The surface that the binder covered lay across several β-strands, their adjoining loops and the C-terminal tail of an AraC-type arabinose-binding/dimerisation domain-containing protein from Dichelobacter nodosus. It mixed acidic, aliphatic and aromatic side chains. All structures and outcomes here were computed, and none came from an assay.

Target sequence: MQHYALDPNALLGGILAEDETQQIVQLALQKGNEIPPYCANAVILLIVFNGRAEIITQQEKYTAAQYDIIRLAANERHRISALEDNTLILAVKQFVAA

Starting nanobody: QVQLVESGGGLVQPRGSLRLSCAASGFTVSDARMSWYRQAPGKEREMVSTITALGDRTNYSDSVKGRFTISRDNAKNTVYLHMNSLKPEDTAVYYCNADTIWRSPWGQGTQVTVSS

Structure prediction before any mutation:
């Protein structure tokens, strides 16, 4: 059993856990912070624990708030813009097998 | 700025060996999930090998398991792909990729050609 705790005071973010198939990341953003356009060969879950963020893909834009879950397909390009201070998002990346 | 530069490609005979290098600048390779991909003419780019940021865990595609080894040299800020028992079907441009929290840079690629 491995366990982790989110740190809302972390600067910008960090990797909480990783293995061959999965990466768990915390994003700790202030208003106006952005994650530039990004994708990976992974299905990505974004889980908003606090604050609000805009998630923009090629097809749509969604404003995610506390307790929202966003599922991004493998190789789906997206960017994230924090709309509030203390926006805390957990990103779970499940890498597609070779 | 963030950069990856691959080197070490070339022409090699079947069953030969090569070592590819991926030199990073603008970030520390130990902070990133580092990967090698390859693209043969007329084919999609495919994953070859990955080494994790945490714990240095490695993964390989089935086509290269047992023949290729990924490694990391943090002192040189460089990732390697050690390729043994090369086959003509390994002919491709090999690309290095880093996955950091904020971006996923790619190198420009290095050509590996295994003579038939």

Numbering runs sequentially along each chain, with no antibody scheme. Each mutant was made from, and compared with, the best design so far, called the incumbent. The first incumbent was the starting nanobody, which could not be placed confidently on the target.

## Mutant 1: T52->R

Swapped into the incumbent, T52->R was predicted to impair binding. It put a long cation in place of a small polar residue in CDR2. Neither design docked reliably, so contacts could not explain the loss, and T52 stayed.

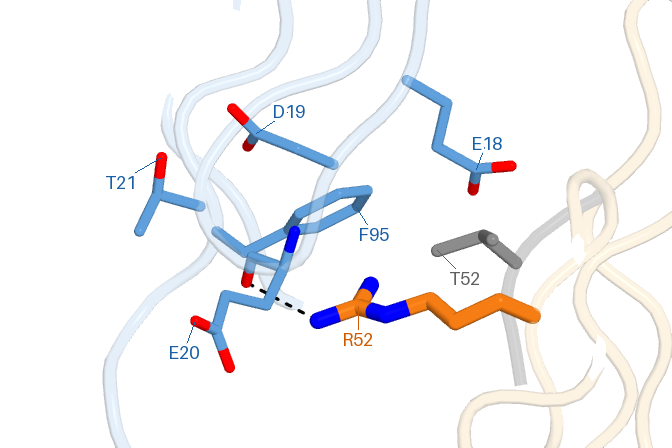
T52->R near target E18, D19 and E20, with the old side chain gray, the new one orange and target residues blue. The close-ups each come from a single predicted structure, whose polar contacts are dashed; only those that persist from model to model count as bonds in the text.

## Mutant 2: I101->H

For I101->H, the predicted outcome was a loss of affinity. This CDR3 position became more polar, but again neither design had a dependable pose to interpret. I101 was retained.

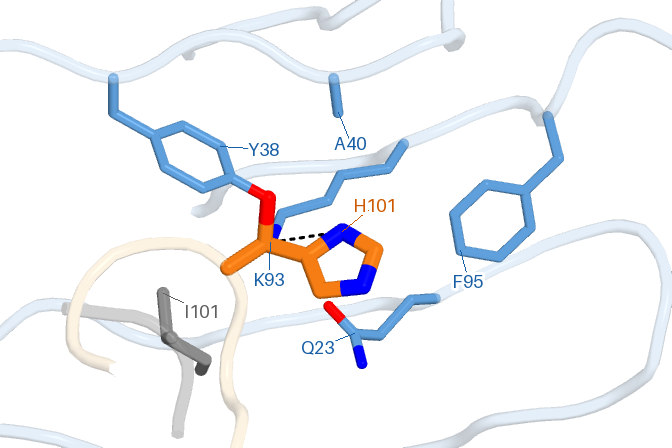
I101->H near target Y38, K93 and F95, with the old binder laid onto the new pose.

## Mutant 3: N59->G and D99->E

With N59->G and D99->E, predicted binding improved, and a credible pose emerged. In CDR3, E99 formed a salt bridge with target K93, hydrogen-bonded to target Y38, and packed against that ring and target F95. In CDR2, G59 only grazed target E20. Glutamate's extra methylene may have brought its charge within reach, although neither mutation was tested alone. This mutant became the incumbent.

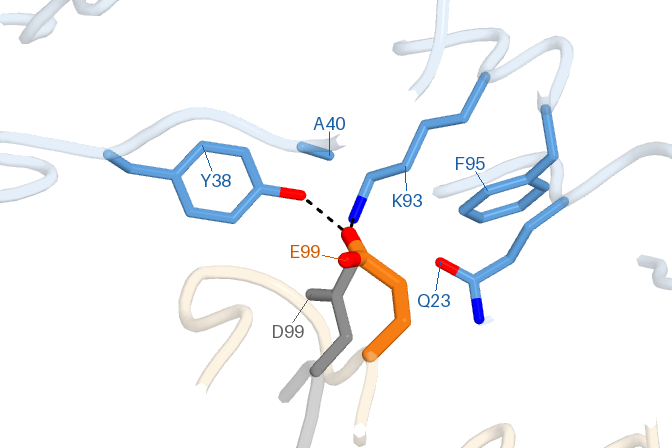
D99->E with target Y38, K93 and F95.

## Mutant 4: W102->Q

Introduced into CDR3, W102->Q left predicted binding about the same. The tryptophan had rested on target I35 and P36, whereas glutamine lay against target L27, I35 and Y38. Binder T50 lost its contact with target E20, and binder I101 its backbone hydrogen bond to target K93. Gains and losses perhaps cancelled, and W102 stayed.

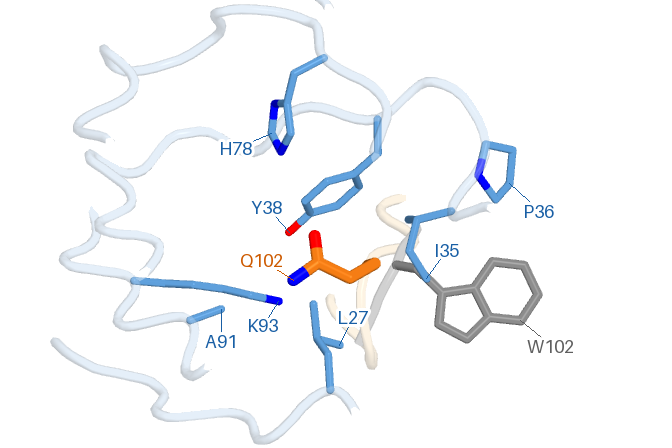
W102->Q with target L27, I35, P36 and Y38.

## Mutant 5: T50->P and T100->I

The pair T50->P and T100->I gave a predicted loss of affinity, and the pose became uncertain. T50 in CDR2 had packed against target E20, while the backbone of T100 in CDR3 had hydrogen-bonded to target K93. Proline can distort a strand, but its effect was not isolated. Both mutations were dropped.

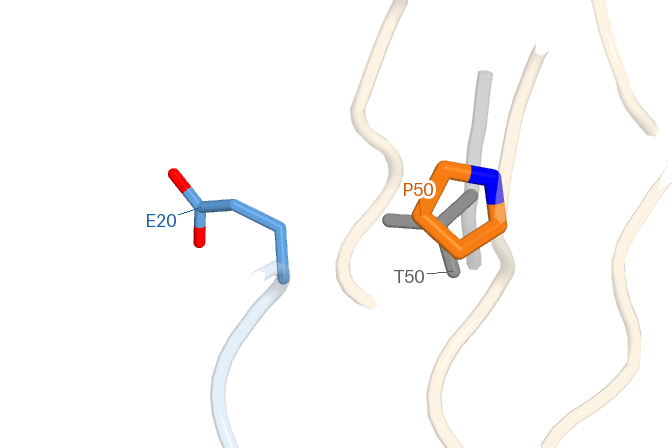
T50->P beside target E20.

## Mutant 6: R57->Y and G59->D

With R57->Y and G59->D, predicted binding weakened greatly, leaving no reliable pose. Both CDR2 residues had only brushed the target's acidic E18–E20 stretch. Removing a positive charge and adding a negative one there plausibly caused repulsion. The incumbent stood.

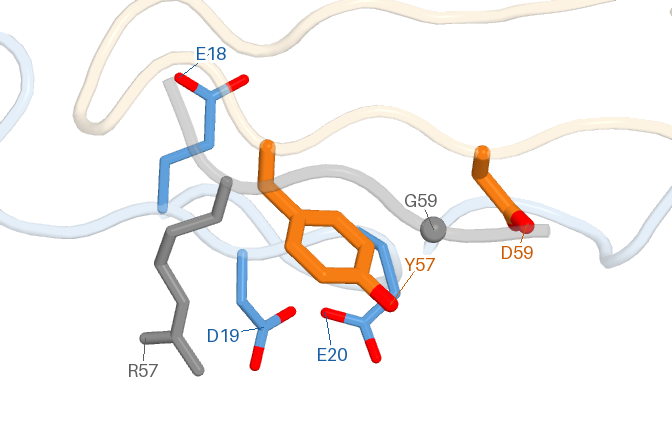
R57->Y and G59->D near target E18, D19 and E20.

## Mutant 7: G59->N and S104->G

Placed in the incumbent, G59->N and S104->G were predicted to impair binding severely, and confident docking was lost. The first restored the starting residue near target E20. The second removed a CDR3 side chain that had packed on target A40, and may have loosened the loop. Either could have been responsible, and neither was kept.

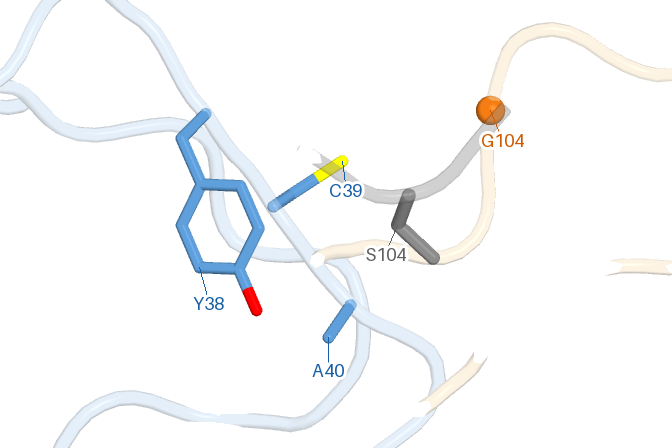
S104->G near target Y38, C39 and A40, with the mutant laid onto the earlier design's pose.

## Mutant 8: R33->G and I101->F

For R33->G with I101->F, the prediction was a large loss of affinity, without a dependable pose. R33 in CDR1 had formed a salt bridge with target E18, hydrogen-bonded to the backbone of target D19 and E20, and packed on target E20 and F95. Binder I101 had lain against target G14 and V25. Glycine could replace none of arginine's side-chain interactions, making it the likelier cause. The pair was discarded.

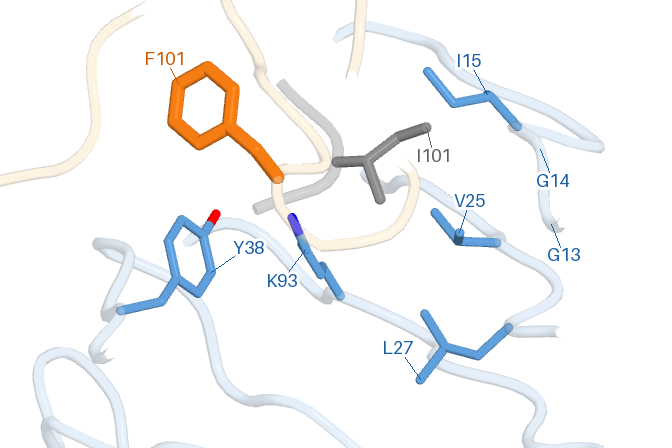
I101->F near target G14, V25 and K93.

## Mutant 9: G59->P and W102->K

With G59->P and W102->K, modelled binding weakened sharply, and the binder could no longer be placed reliably. Proline constrained the backbone near target E20, while lysine brought a charge to the nonpolar target I35 and P36, not far from target K93. Either might have been disruptive, and the incumbent remained.

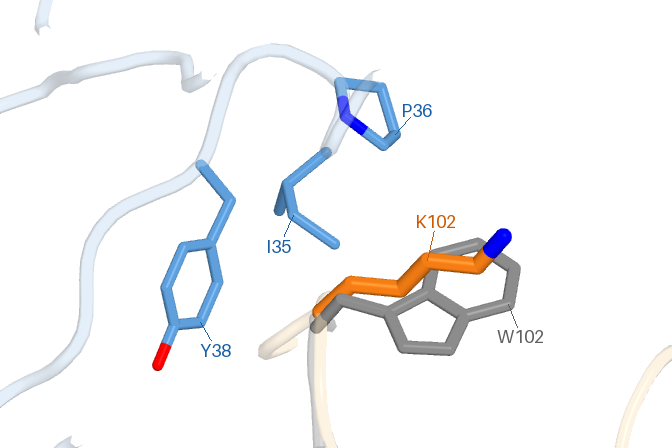
W102->K near target I35, P36 and Y38.

## Mutant 10: T50->V

Swapped into CDR2, T50->V boosted predicted binding. Valine packed on target E20 just as threonine had, so the contacts alone did not explain the gain. A methyl in place of the hydroxyl may have suited the aliphatic part of that glutamate. This mutant became the incumbent.

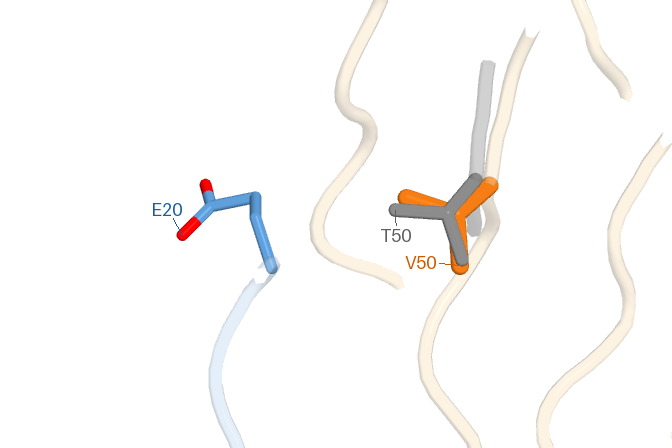
T50->V beside target E20.

## Mutant 11: T52->H and T58->K

The computed outcome of T52->H with T58->K was a large loss of affinity, and no trustworthy pose remained. In CDR2, T52 had packed on target E18 and D19, while T58 had scarcely reached target E20. Histidine, like arginine earlier, may have been too large at position 52, though the lysine could also have contributed. Both threonines stayed.

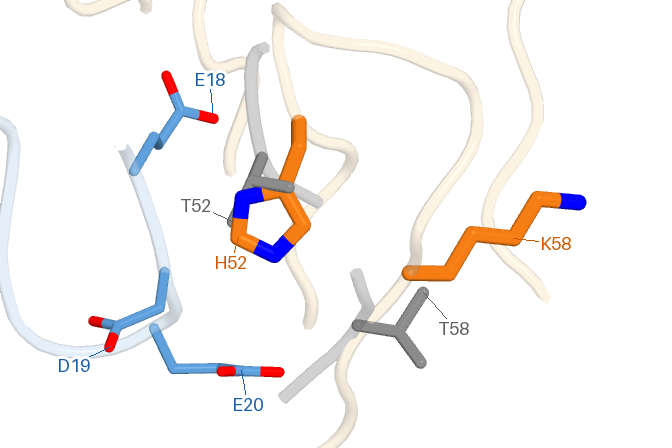
T52->H and T58->K near target E18, D19 and E20.

## Mutant 12: A53->Y and I101->S

With A53->Y and I101->S, predicted binding fell steeply, and the docking became uncertain. The backbone of A53 in CDR2 had hydrogen-bonded to target E18, an approach that tyrosine might have crowded. Serine offered little to replace the packing of binder I101 on target G14 and V25. The two effects could not be separated, and the mutant was rejected.

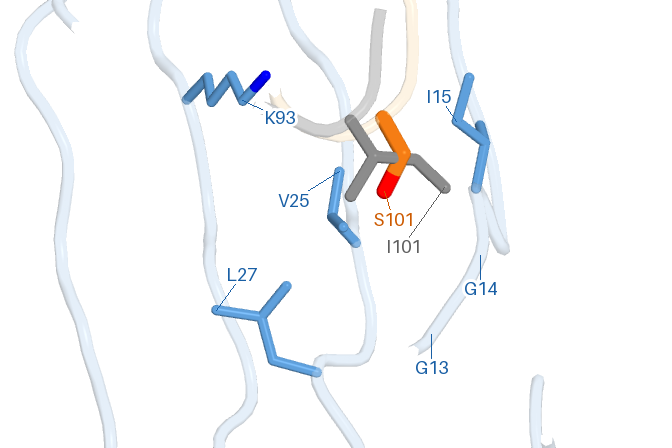
I101->S near target G14, V25 and K93.

## Mutant 13: G59->F and I101->F

Introduced together, G59->F and I101->F were predicted to strengthen binding. F59 packed on target D19 and E20, where glycine had hardly made contact. F101 lay against target G13 and L27, giving up isoleucine's contacts with target G14 and V25 and the backbone bond to target K93.

The framework contacts shifted too. Binder Y37 exchanged its hydrogen bond to target N41 for one to the backbone of target V96, and binder M47 gained packing and a backbone hydrogen bond with target A97. Binder V50 and T52 lost their packing on target E20 and D19, respectively. Neither ring could be credited alone, but the tolerance of F101 further implicated R33->G in mutant 8. This mutant became the incumbent.

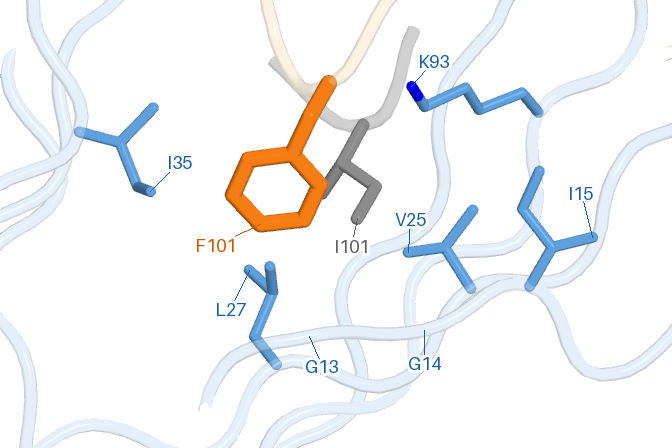
I101->F with target G13, G14, V25 and L27.

## Mutant 14: W102->Q

For W102->Q in this new background, the predicted outcome was a loss of affinity. Tryptophan now spanned target V25, L27, I35, Y38, A91 and K93, of which glutamine reached only I35. Binder E99 and T100 gained backbone hydrogen bonds, but binder R33 lost its salt bridge and binder Y37 its bond to the target's tail. A mutation that had been neutral probably became costly because the indole was now more fully engaged. W102 was retained.

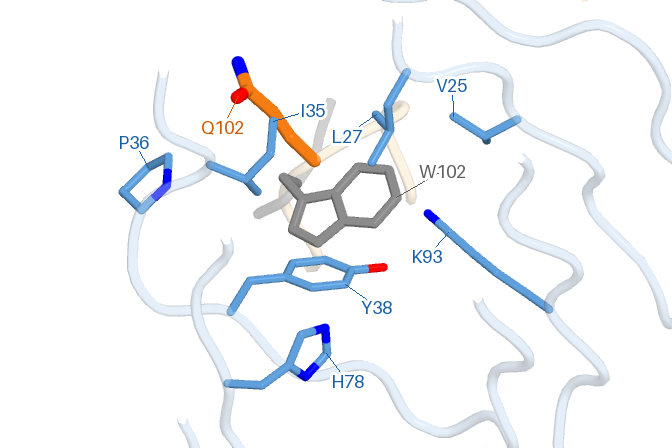
W102->Q with target V25, L27, I35, Y38 and K93.

## Mutant 15: L54->Y

With L54->Y in CDR2, predicted binding weakened greatly. The backbone hydrogen bond to target E18 survived, but leucine's packing on target I15 disappeared, as did the salt bridge from binder R33 to target E18. The larger, stiffer ring apparently fitted poorly and disturbed its surroundings. L54 stayed.

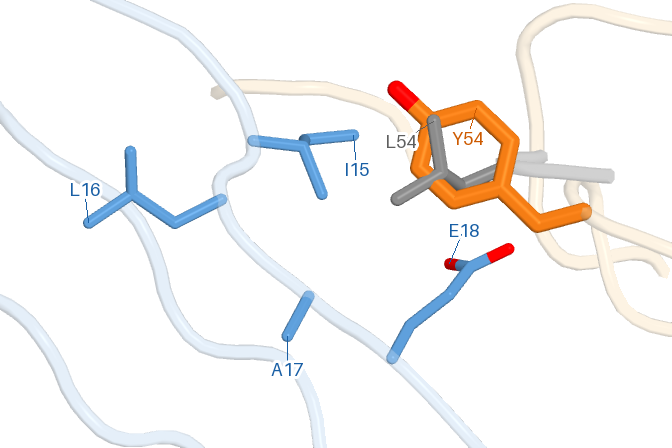
L54->Y with target I15, A17 and E18.

## Mutant 16: V50->I

Substituted into the incumbent, V50->I impaired modelled binding. Isoleucine packed on target E20, which valine by now only skimmed, and binder R33 gained packing on target E18. However, binder Y37 and M47 lost their hold on target V96 and A97. The added carbon may have nudged the framework away from the tail, and V50 was kept.

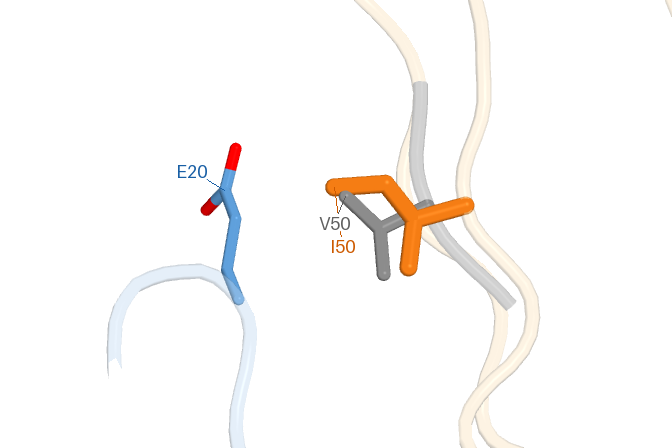
V50->I beside target E20.

## Mutant 17: T100->I

For T100->I alone, the predicted outcome was a gain of affinity. Neither residue touched the target consistently. Binder R33 gained packing on target E18, while binder F101 lost its packing on target G13 and L27. These contacts gave no clear explanation, although isoleucine may have reshaped CDR3. Its earlier showing alongside T50->P could have reflected the proline or the different background. This mutant became the incumbent.

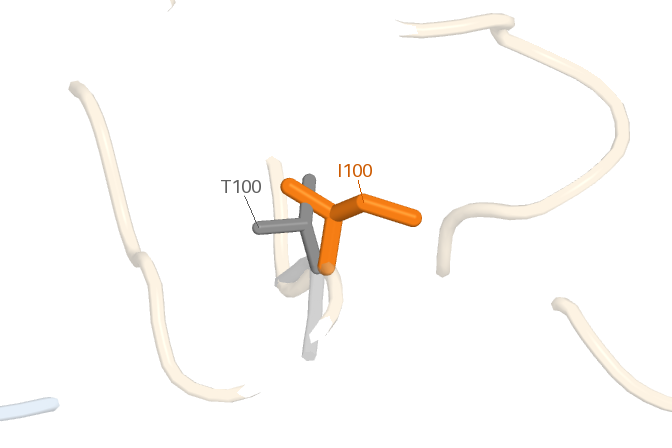
T100->I, with no target residue close enough to be drawn.

## The design and its interface

The best design overall was mutant 17, which differed from the start by T50->V, N59->F, D99->E, T100->I and I101->F. Its predicted binding was far better than that of the start, and its interface was modelled with moderate confidence.

Final nanobody: QVQLVESGGGLVQPRGSLRLSCAASGFTVSDARMSWYRQAPGKEREMVSVITALGDRTFYSDSVKGRFTISRDNAKNTVYLHMNSLKPEDTAVYYCNAEIFWRSPWGQGTQVTVSS

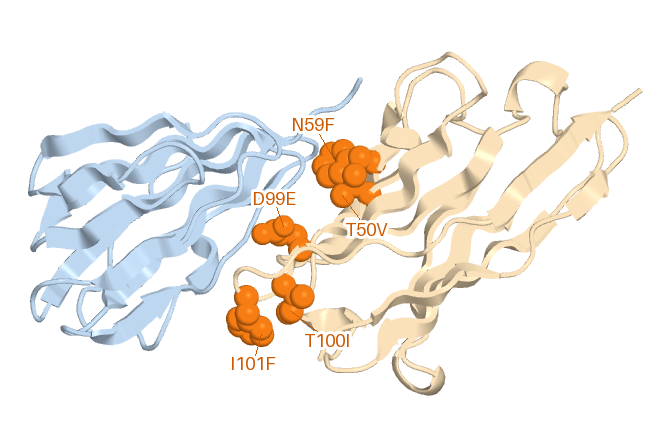
The final complex, with the target pale blue, the binder pale orange and side chains differing from the start as orange spheres.

The predictions favored two complementary charges on the binder: arginine at 33 against target E18 and the neighboring backbone, and glutamate at 99 against target K93 and Y38. They favored tryptophan at 102 over the largely hydrophobic patch of target L27, I35, Y38 and A91. In CDR2, the preferred arrangement had small residues at 52 and 53 beside target E18, leucine at 54 on target I15 and A17, and phenylalanine at 59 over target D19 and E20. Binder Y37 and M47 held the target's tail, while binder S104 and W106 rested on target A40 and N41. Valine at 50, isoleucine at 100 and phenylalanine at 101 belonged to the favored combination despite making little direct contact in the end.

The predictions disfavored extra bulk at binder positions 50, 52 and 54, and glutamine at 102 once that patch was well covered. More tentatively, because these mutations came in pairs, they argued against removing R33, adding negative charge near the target's acidic stretch, or placing proline at 50 or 59.